Student: How does a nanobody grip a surface where acidic side chains surround small nonpolar patches on helices and a strand? That is the problem at this site on a glutaredoxin family protein from Bacillales.

The target is: MEKKVVLWSSYTCQLCTDLKLFFEEHQITYENQDMKKDDSLRDIIEAKYGIRKAPVVEVGDDVVIGGGQWSEENWKQLKELLNLSEAVK

The starting nanobody is: QVQLQESGGGLVQAGDSLRLSCAASGRTSGIRSMGWFRQAPGKEREFVAASGTSPVYRDSVKGRFTISRNNAKNTVYLQMNSLKPEDTAVYYCVAFVLLPTSDESFIRFKEYWGQGTQVTVSS

The predicted pose of the binder on its target:
Amino acid sequence: MEKKVVLWSSYTCQLCTDLKLFFEEHQITYENQDMKKDDSLRDIIEAKYGIRKAPVVEVGDDVVIGGGQWSEENWKQLKELLNLSEAVK
Amino acid sequence: QVQLQESGGGLVQAGDSLRLSCAASGRTSGIRSMGWFRQAPGKEREFVAASGTSPVYRDSVKGRFTISRNNAKNTVYLQMNSLKPEDTAVYYCVAFVLLPTSDESFIRFKEYWGQGTQVTVSS
Repeated sequence: MEKKVVLWSSYTCQLCTDLKLFFEEHQITYENQDMKKDDSLRDIIEAKYGIRKAPVVEVGDDVVIGGGQWSEENWKQLKELLNLSEAVK
Repeated sequence: QVQLQESGGGLVQAGDSLRLSCAASGRTSGIRSMGWFRQAPGKEREFVAASGTSPVYRDSVKGRFTISRNNAKNTVYLQMNSLKPEDTAVYYCVAFVLLPTSDESFIRFKEYWGQGTQVTVSS
């Protein structure tokens, strides 16, 4: 069973665009929550995670918090949660 | 497990005030913040307010609603003033929990929801 993937994003955020392309390349179904289109989503992320900036990615009950950046460590964490670790290939 | 119990809903007239309460019980140590969402019939659940480090409000309730928290009682309150018919909804308490995993590679998140309390504002 596939875990639910949610991307908390902003349409002006290049890091978020990179994540969307990554999900599409790997045929990963995700729900997009765009904080520029609905500012209340920014309030929700602040309540949940203590940050107000994209990107944030939820995979099932786990979360990878970029919060205005998206590092190589964030990529490794995300790929592991999605079972796409490069070490396997 | 976290259980949430809302109280304080009811039927009031436009311009009136109500105070909602939500008490958390069970395993409350990981609660990051508590807050309120609401859902009117036929609409999606929407954010109202949350109390964490600082209070956060949806724009349509700013200046009318005030959220506060008693950490010793694990209880959050929503003071709703100048109520309007469009505030009519079921109000749900939420607790947002963050738990690092045992190896600290990931952050586990949980959301706990109350059963809801009806607020009805007549014109």

Tutor: It has to cover those patches without stranding charges away from water. Every structure and binding effect we discuss is predicted by computer, not measured. Numbering runs sequentially along each chain, with no antibody scheme. Mutated residues are always the nanobody's, and the partners they touch are the target's.

Student: What comes of glycine 52 to serine in CDR2 with glutamate 104 to proline in CDR3? Neither has a lasting contact.

Tutor: The mutant scores below the start. Ser52 only grazes Glu46 and Ala47, and Pro104 finds no partner, so the contacts leave the drop unexplained.

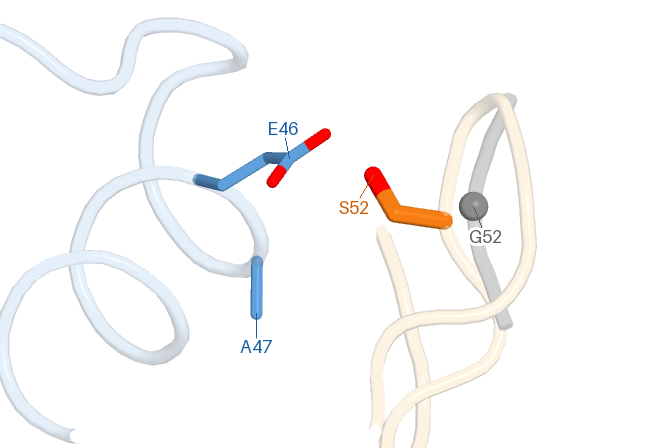
Glycine 52 to serine near Glu46 and Ala47, with the old residue gray, the new orange and the target's blue. Dashes in these pictures mark polar contacts in a single prediction; the discussion ignores those that don't recur across predictions.

Student: And arginine 32 to phenylalanine in CDR1, with arginine 58 to asparagine? Arg32 brushes Ala47 and Lys48, and Arg58 brushes Asp43.

Tutor: Predicted affinity is higher, making this the best design so far. Phe32 lies against Ala47, Lys48, Tyr49 and Gly50, while Asn58 skims Ser40 and Asp43. The nanobody's Phe47 and Ala50 also settle onto Ala47. A ring probably covers this helix end better than a cation beside Lys48, though neither mutation is tested alone.

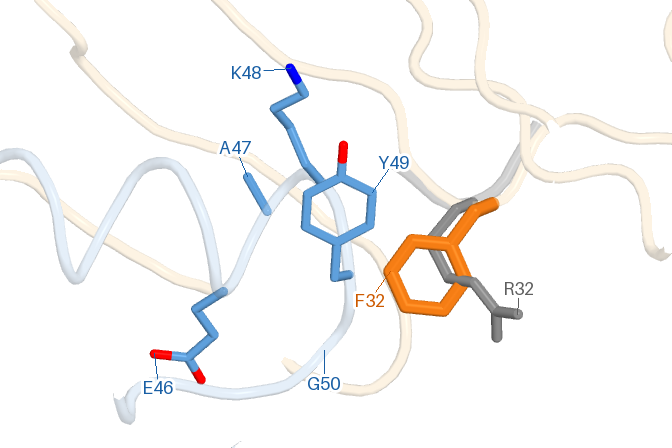
Arginine 32 to phenylalanine beside target residues Glu46 through Gly50.

Student: Suppose we add glycine 52 to serine, valine 56 to isoleucine, phenylalanine 106 to valine and isoleucine 107 to tyrosine. Val56 touches Asp43 and Glu46; Phe106 touches Gln77, Glu80 and Leu81; Ile107 rests on Val63 and pairs with its backbone.

Tutor: Together they are predicted to boost binding, and all four join the best design so far. Ile56 adds Ala47, which Ser52 grazes but the nanobody's Phe47 and Ala50 no longer press against. Tyr107 keeps the backbone bond and reaches Ile65, while Val106 retains only Gln77. The new nonpolar contacts may outweigh the losses.

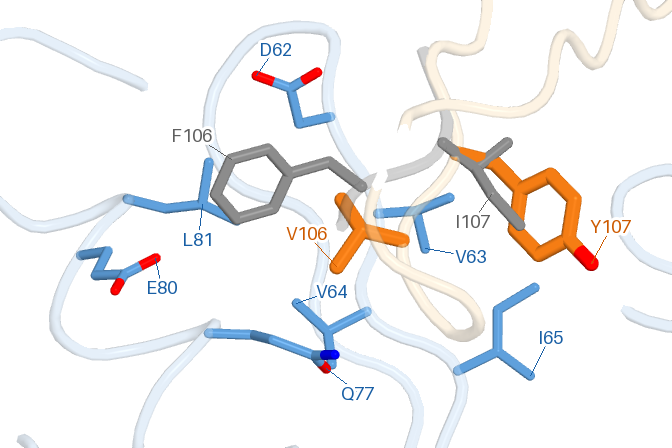
Phenylalanine 106 to valine and isoleucine 107 to tyrosine, with target Val63, Ile65, Gln77 and Leu81.

Student: What about valine 106 to isoleucine and phenylalanine 109 to methionine? Val106 touches Gln77; Phe109 sits among Tyr49, Glu58 and Gly60 through Val63.

Tutor: That scores below the best design so far. Ile106 gains Leu81. Met109 keeps a backbone bond to Asp61, but its side chain meets only Lys48 and Tyr49. A flexible chain may bridge helix and strand less well than a ring.

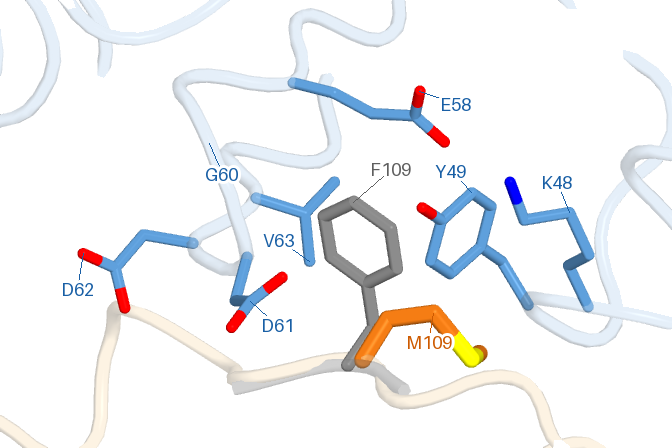
Phenylalanine 109 to methionine among target Lys48, Tyr49, Asp61 and Val63.

Student: Take phenylalanine 32 to alanine, serine 52 to methionine, aspartate 103 to glutamate and tyrosine 107 to lysine. Phe32 covers the helix end, Ser52 grazes it, Asp103 touches Gln77, and Tyr107 touches Ile65.

Tutor: Predicted affinity is lower. Met52 meets Ala47, but Ala32 scarcely reaches Lys48, Lys107 loses Ile65, and Glu103 still faces the like charges of Glu73 and Glu80. Losing two rings is a plausible cause.

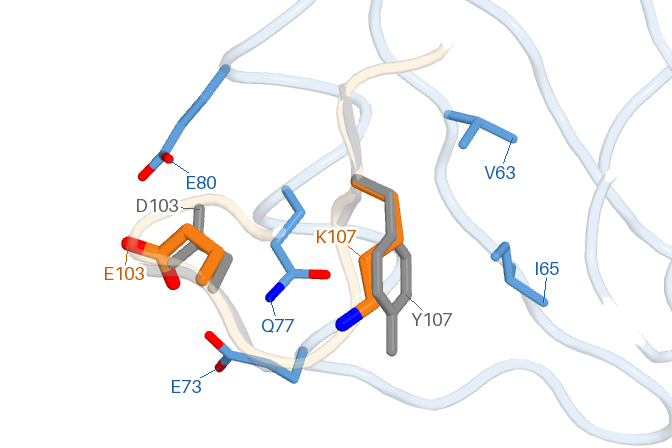
Tyrosine 107 to lysine and aspartate 103 to glutamate, with target Ile65, Glu73, Gln77 and Glu80.

Student: How about serine 33 to arginine, tyrosine 57 to phenylalanine, phenylalanine 96 to proline and aspartate 103 to tyrosine? Ser33 hydrogen-bonds to Ala47's backbone, Tyr57 skims Asp43, Phe96 covers Ala47 and Lys48, and Asp103 meets Gln77.

Tutor: This mutant scores far below the best design so far. It cannot be placed reliably, so its contacts are unknown. Arginine may crowd the serine's spot, or proline may distort the base of CDR3.

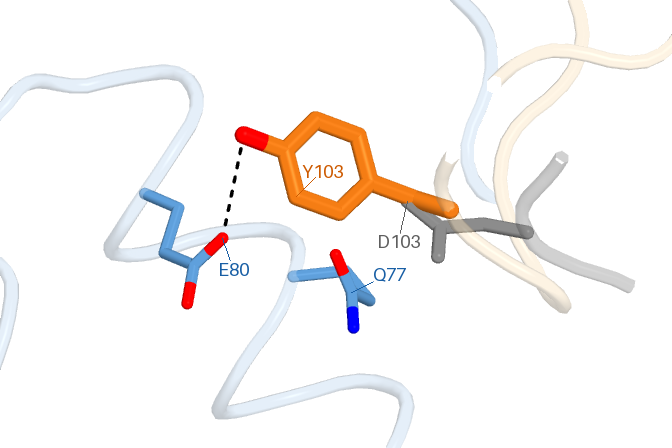
Aspartate 103 to tyrosine near target Gln77 and Glu80.

Student: Consider serine 33 to aspartate, serine 54 to threonine, tyrosine 107 to aspartate and arginine 108 to proline. Ser33 bonds to Ala47, Ser54 brushes Glu46, Tyr107 pairs with Val63, and Arg108 holds Asp61 and salt-bridges Asp62.

Tutor: They are predicted to diminish binding greatly, and no dependable arrangement emerges. The acidic surface probably repels the added carboxylates, and proline cannot make the salt bridge.

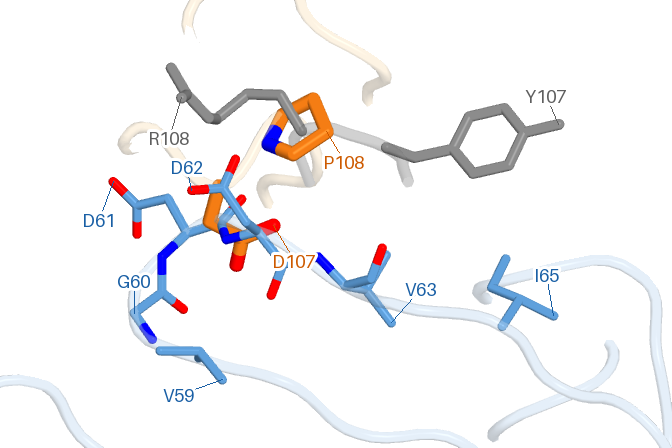
Tyrosine 107 to aspartate and arginine 108 to proline, overlaid on the earlier pose beside target Asp61, Asp62, Val63 and Ile65.

Student: And isoleucine 56 to tyrosine with serine 105 to tyrosine? Ile56 lies on Asp43, Glu46 and Ala47; Ser105 pairs backbones with Ile65.

Tutor: Here predicted affinity is lower. Tyr105 keeps the pairing, while Tyr56 hydrogen-bonds to the backbones of Glu46 and Ala47 but leaves Asp43. Those bonds may not repay the cost of fitting a bulkier residue.

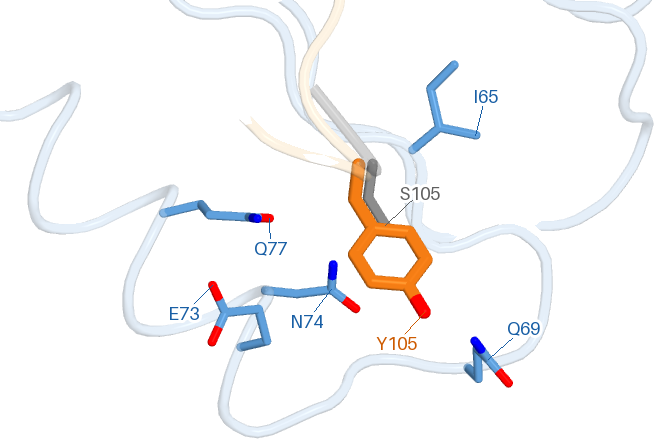
Serine 105 to tyrosine near target Ile65, Glu73, Asn74 and Gln77.

Student: What of alanine 50 to isoleucine and isoleucine 56 to histidine? Ala50 just reaches Ala47, on the helix where Ile56 lies.

Tutor: The pair scores far below the best design so far. Ile50 presses on Ala47, while His56 leaves it and hydrogen-bonds to Glu46. Crowding or a poorer nonpolar fit is possible, but the contacts hardly explain so large a fall.

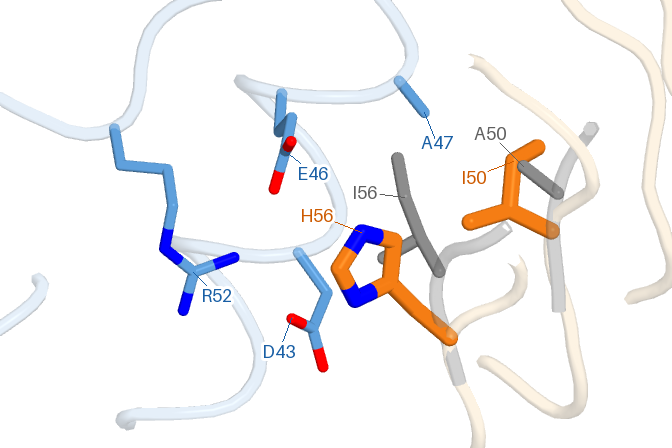
Isoleucine 56 to histidine and alanine 50 to isoleucine, with target Asp43, Glu46 and Ala47.

Student: Suppose we change phenylalanine 32 to lysine, serine 54 to asparagine, phenylalanine 96 to tyrosine and phenylalanine 109 to serine. The rings surround Ala47 through Tyr49, and Ser54 brushes Glu46.

Tutor: That is predicted to diminish binding. Tyr96 keeps its partners and Asn54 has none. Lys32 loses Ala47 and Gly50, and Ser109 hydrogen-bonds to Tyr49 but gives up the ring's broad contact. Reduced aromatic coverage is the likely cost.

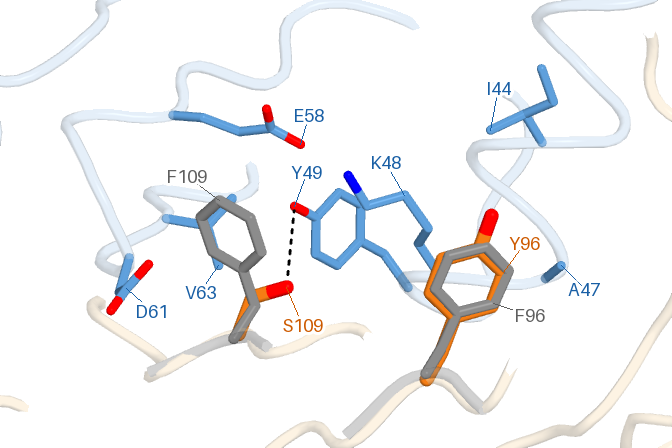
Phenylalanine 109 to serine and phenylalanine 96 to tyrosine around target Ala47, Lys48, Tyr49 and Asp61.

Student: What happens with tyrosine 57 to glutamine, leucine 98 to tyrosine, tyrosine 107 to valine and phenylalanine 109 to tyrosine? Tyr57 skims Asp43, Leu98 touches Tyr49, Tyr107 touches Ile65, and Phe109 bridges Tyr49 and Val63.

Tutor: Predicted affinity is much lower. Gln57 still skims Asp43, and Tyr98 bonds to the backbones of Lys48 and Tyr49. However, Val107 trades Ile65 for Val63, and Tyr109's side chain leaves Glu58 and Gly60 through Asp62. That niche may have no room for a hydroxyl, though the blame cannot be isolated.

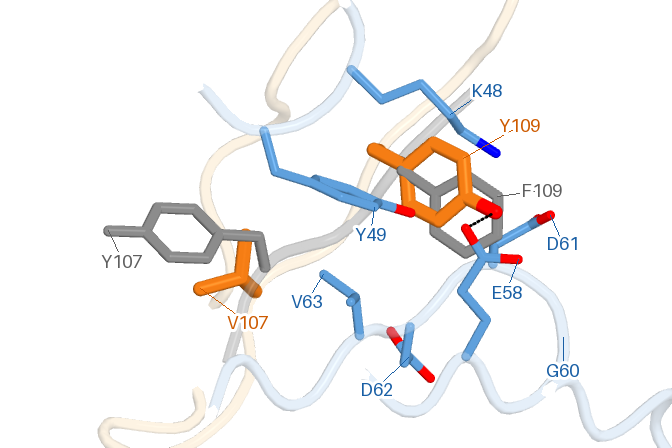
Phenylalanine 109 to tyrosine and tyrosine 107 to valine, with target Tyr49, Glu58 and Gly60 through Val63.

Student: And isoleucine 56 to tyrosine with tyrosine 107 to valine? Ile56 rests on the Asp43 helix, Tyr107 on Ile65.

Tutor: It scores far below the best design so far, with no trustworthy placement. Disturbing the helix and strand contacts together may leave too little to orient the nanobody.

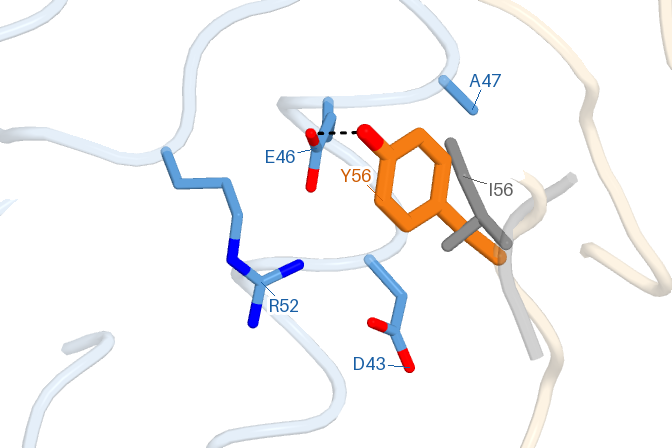
Isoleucine 56 to tyrosine near target Asp43, Glu46 and Ala47.

Student: Take isoleucine 56 to leucine, phenylalanine 96 to leucine, valine 106 to isoleucine and tyrosine 107 to methionine. The first two share Ala47; the others touch Gln77 and Ile65, respectively.

Tutor: These are predicted to diminish binding sharply, leaving the pose uncertain. All the replacements are nonpolar, which suggests that shape matters as well as greasiness.

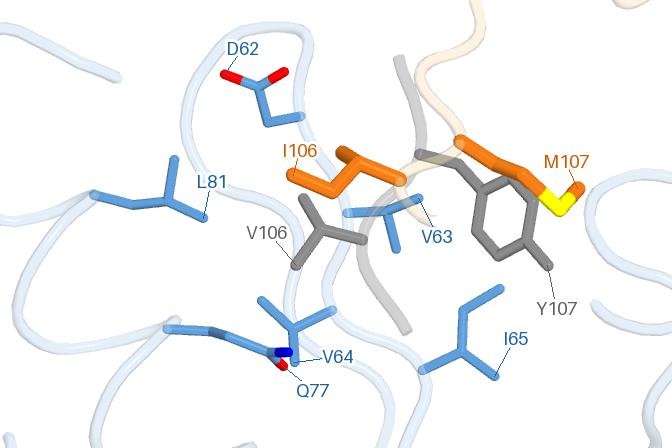
Tyrosine 107 to methionine and valine 106 to isoleucine, superimposed on the earlier pose near target Val63, Ile65, Gln77 and Leu81.

Student: How about valine 106 to tryptophan and lysine 110 to histidine? Val106 touches Gln77, and Lys110 salt-bridges Asp61.

Tutor: Predicted affinity is about the same, so neither is kept. Trp106 hydrogen-bonds to Asp62 and covers Gln77, Glu80 and Leu81, while His110 touches Asp61 without the salt bridge. Gain and loss may cancel.

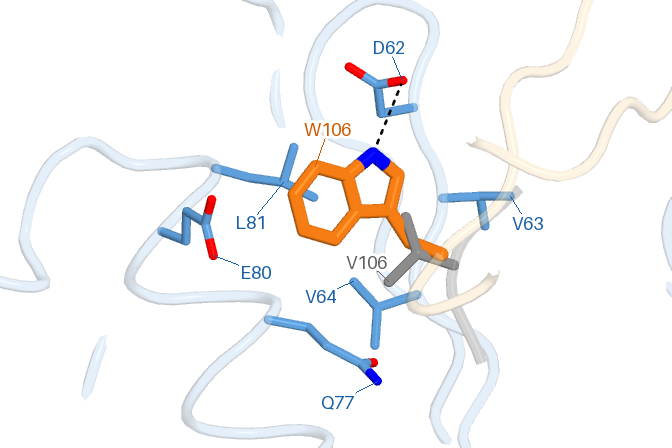
Valine 106 to tryptophan among target Asp62, Gln77, Glu80 and Leu81.

Student: What about phenylalanine 96 to glutamine and leucine 98 to isoleucine? Phe96 covers Ala47 and Lys48, and Leu98 meets Tyr49.

Tutor: The mutant scores far below the best design so far. The nanobody shifts: Gln96 lies on Lys48 and Tyr49, Ile98 loses steady contact, and its framework residues Phe37 and Phe47 release Ile44 and Asp43, respectively. The original pair probably keeps the helix seated.

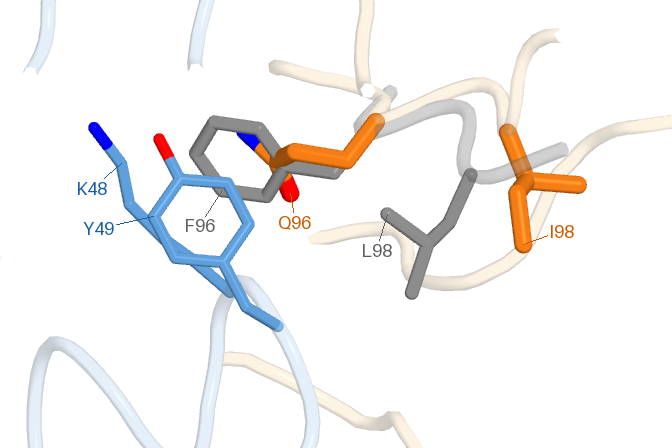
Phenylalanine 96 to glutamine and leucine 98 to isoleucine by target Lys48 and Tyr49, with the old binder laid onto the new pose.

Student: And serine 52 to threonine with serine 54 to glutamate? Both graze Glu46, and Ser52 also grazes Ala47.

Tutor: They score about level with the best design so far, which stays. Thr52 makes the same faint contacts and Glu54 has no steady partner, so both positions seem peripheral.

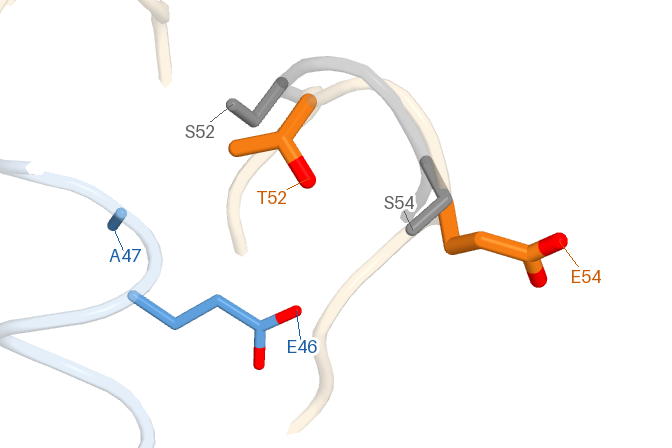
Serine 52 to threonine and serine 54 to glutamate near target Glu46 and Ala47.

Student: Consider aspartate 103 to glycine and serine 105 to asparagine. Asp103 touches Gln77 near Glu73 and Glu80; Ser105 pairs with Ile65.

Tutor: Predicted binding hardly changes, and neither is adopted. Gly103 sheds the charge and only brushes Gln77, while Asn105 keeps the backbone bond. The repulsion may cost little, or glycine's flexibility may offset the relief.

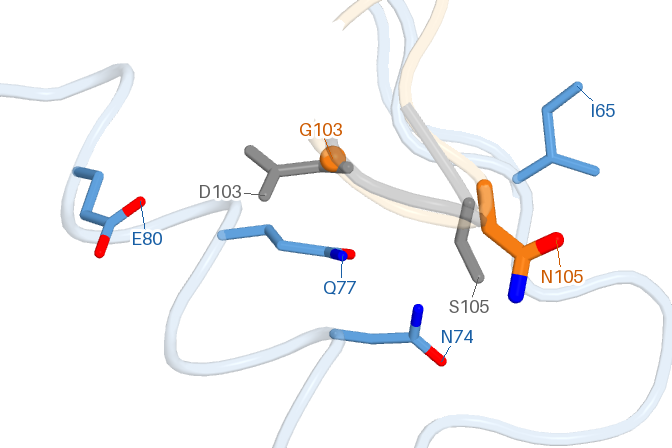
Serine 105 to asparagine and aspartate 103 to glycine, with target Ile65, Gln77 and Glu80.

Student: What comes of phenylalanine 96 to glutamate, valine 106 to tyrosine, arginine 108 to asparagine and lysine 110 to histidine? Phe96 covers Ala47 and Lys48, Val106 meets Gln77, and Arg108 and Lys110 salt-bridge Asp62 and Asp61.

Tutor: Predicted affinity is far lower, and no reliable complex is modelled. Burying a carboxylate while removing two cations probably suits this acidic site poorly.

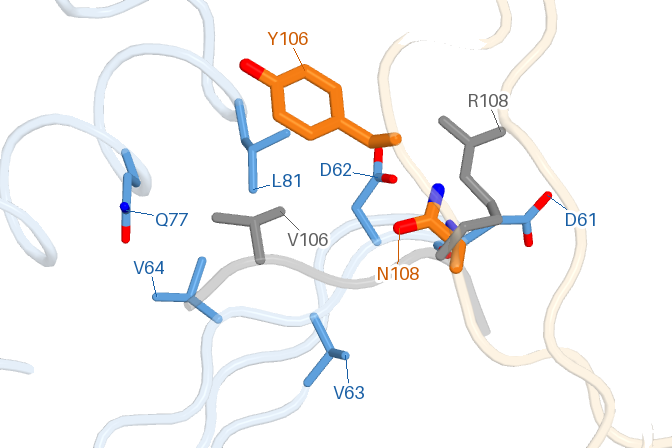
Valine 106 to tyrosine and arginine 108 to asparagine, placed on the earlier pose near target Asp61, Asp62, Gln77 and Leu81.

Student: Which design comes out best overall?

Tutor: The one carrying Phe32, Ser52, Ile56, Asn58, Val106 and Tyr107. It scores far above the start, and its interface is predicted with confidence.

Its sequence is: QVQLQESGGGLVQAGDSLRLSCAASGRTSGIFSMGWFRQAPGKEREFVAASSTSPIYNDSVKGRFTISRNNAKNTVYLQMNSLKPEDTAVYYCVAFVLLPTSDESVYRFKEYWGQGTQVTVSS

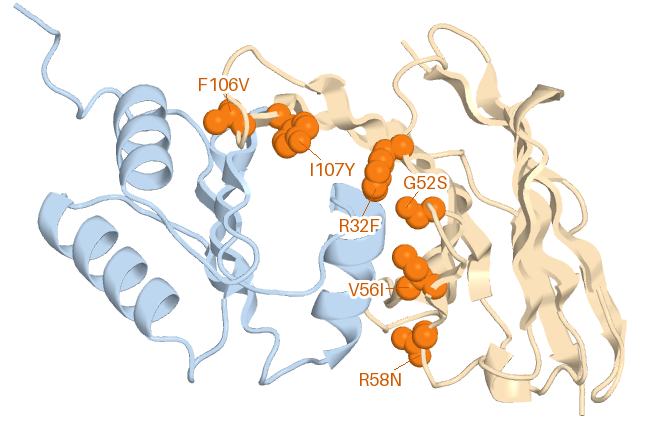
The final complex, target pale blue and nanobody pale orange, with side chains that differ from the start as orange spheres.

Student: So what does this target want from a binder?

Tutor: The predictions favor closely fitting nonpolar side chains over the target's Asp43 through Gly50: the nanobody's Phe32, Ile56, Phe96 and Leu98, backed by its Phe37 and Phe47, with a small Ser33 bonding to the helix backbone. They also favor CDR3 backbone pairing with the target's Asp61, Val63 and Ile65, with Tyr107 covering Ile65 and Phe109 bridging helix and strand. The nanobody's Arg108, Lys110 and Glu111 supply opposite charges for Asp62, Asp61 and Lys48.

Binder positions 52, 54, 103, 105 and 106 look more tolerant, though grouped mutations make each assignment an inference. The predictions argue against removing the rings at 32, 96, 107 and 109, putting acids or proline at the central contacts, or trading a snug fit for extra hydrogen bonds.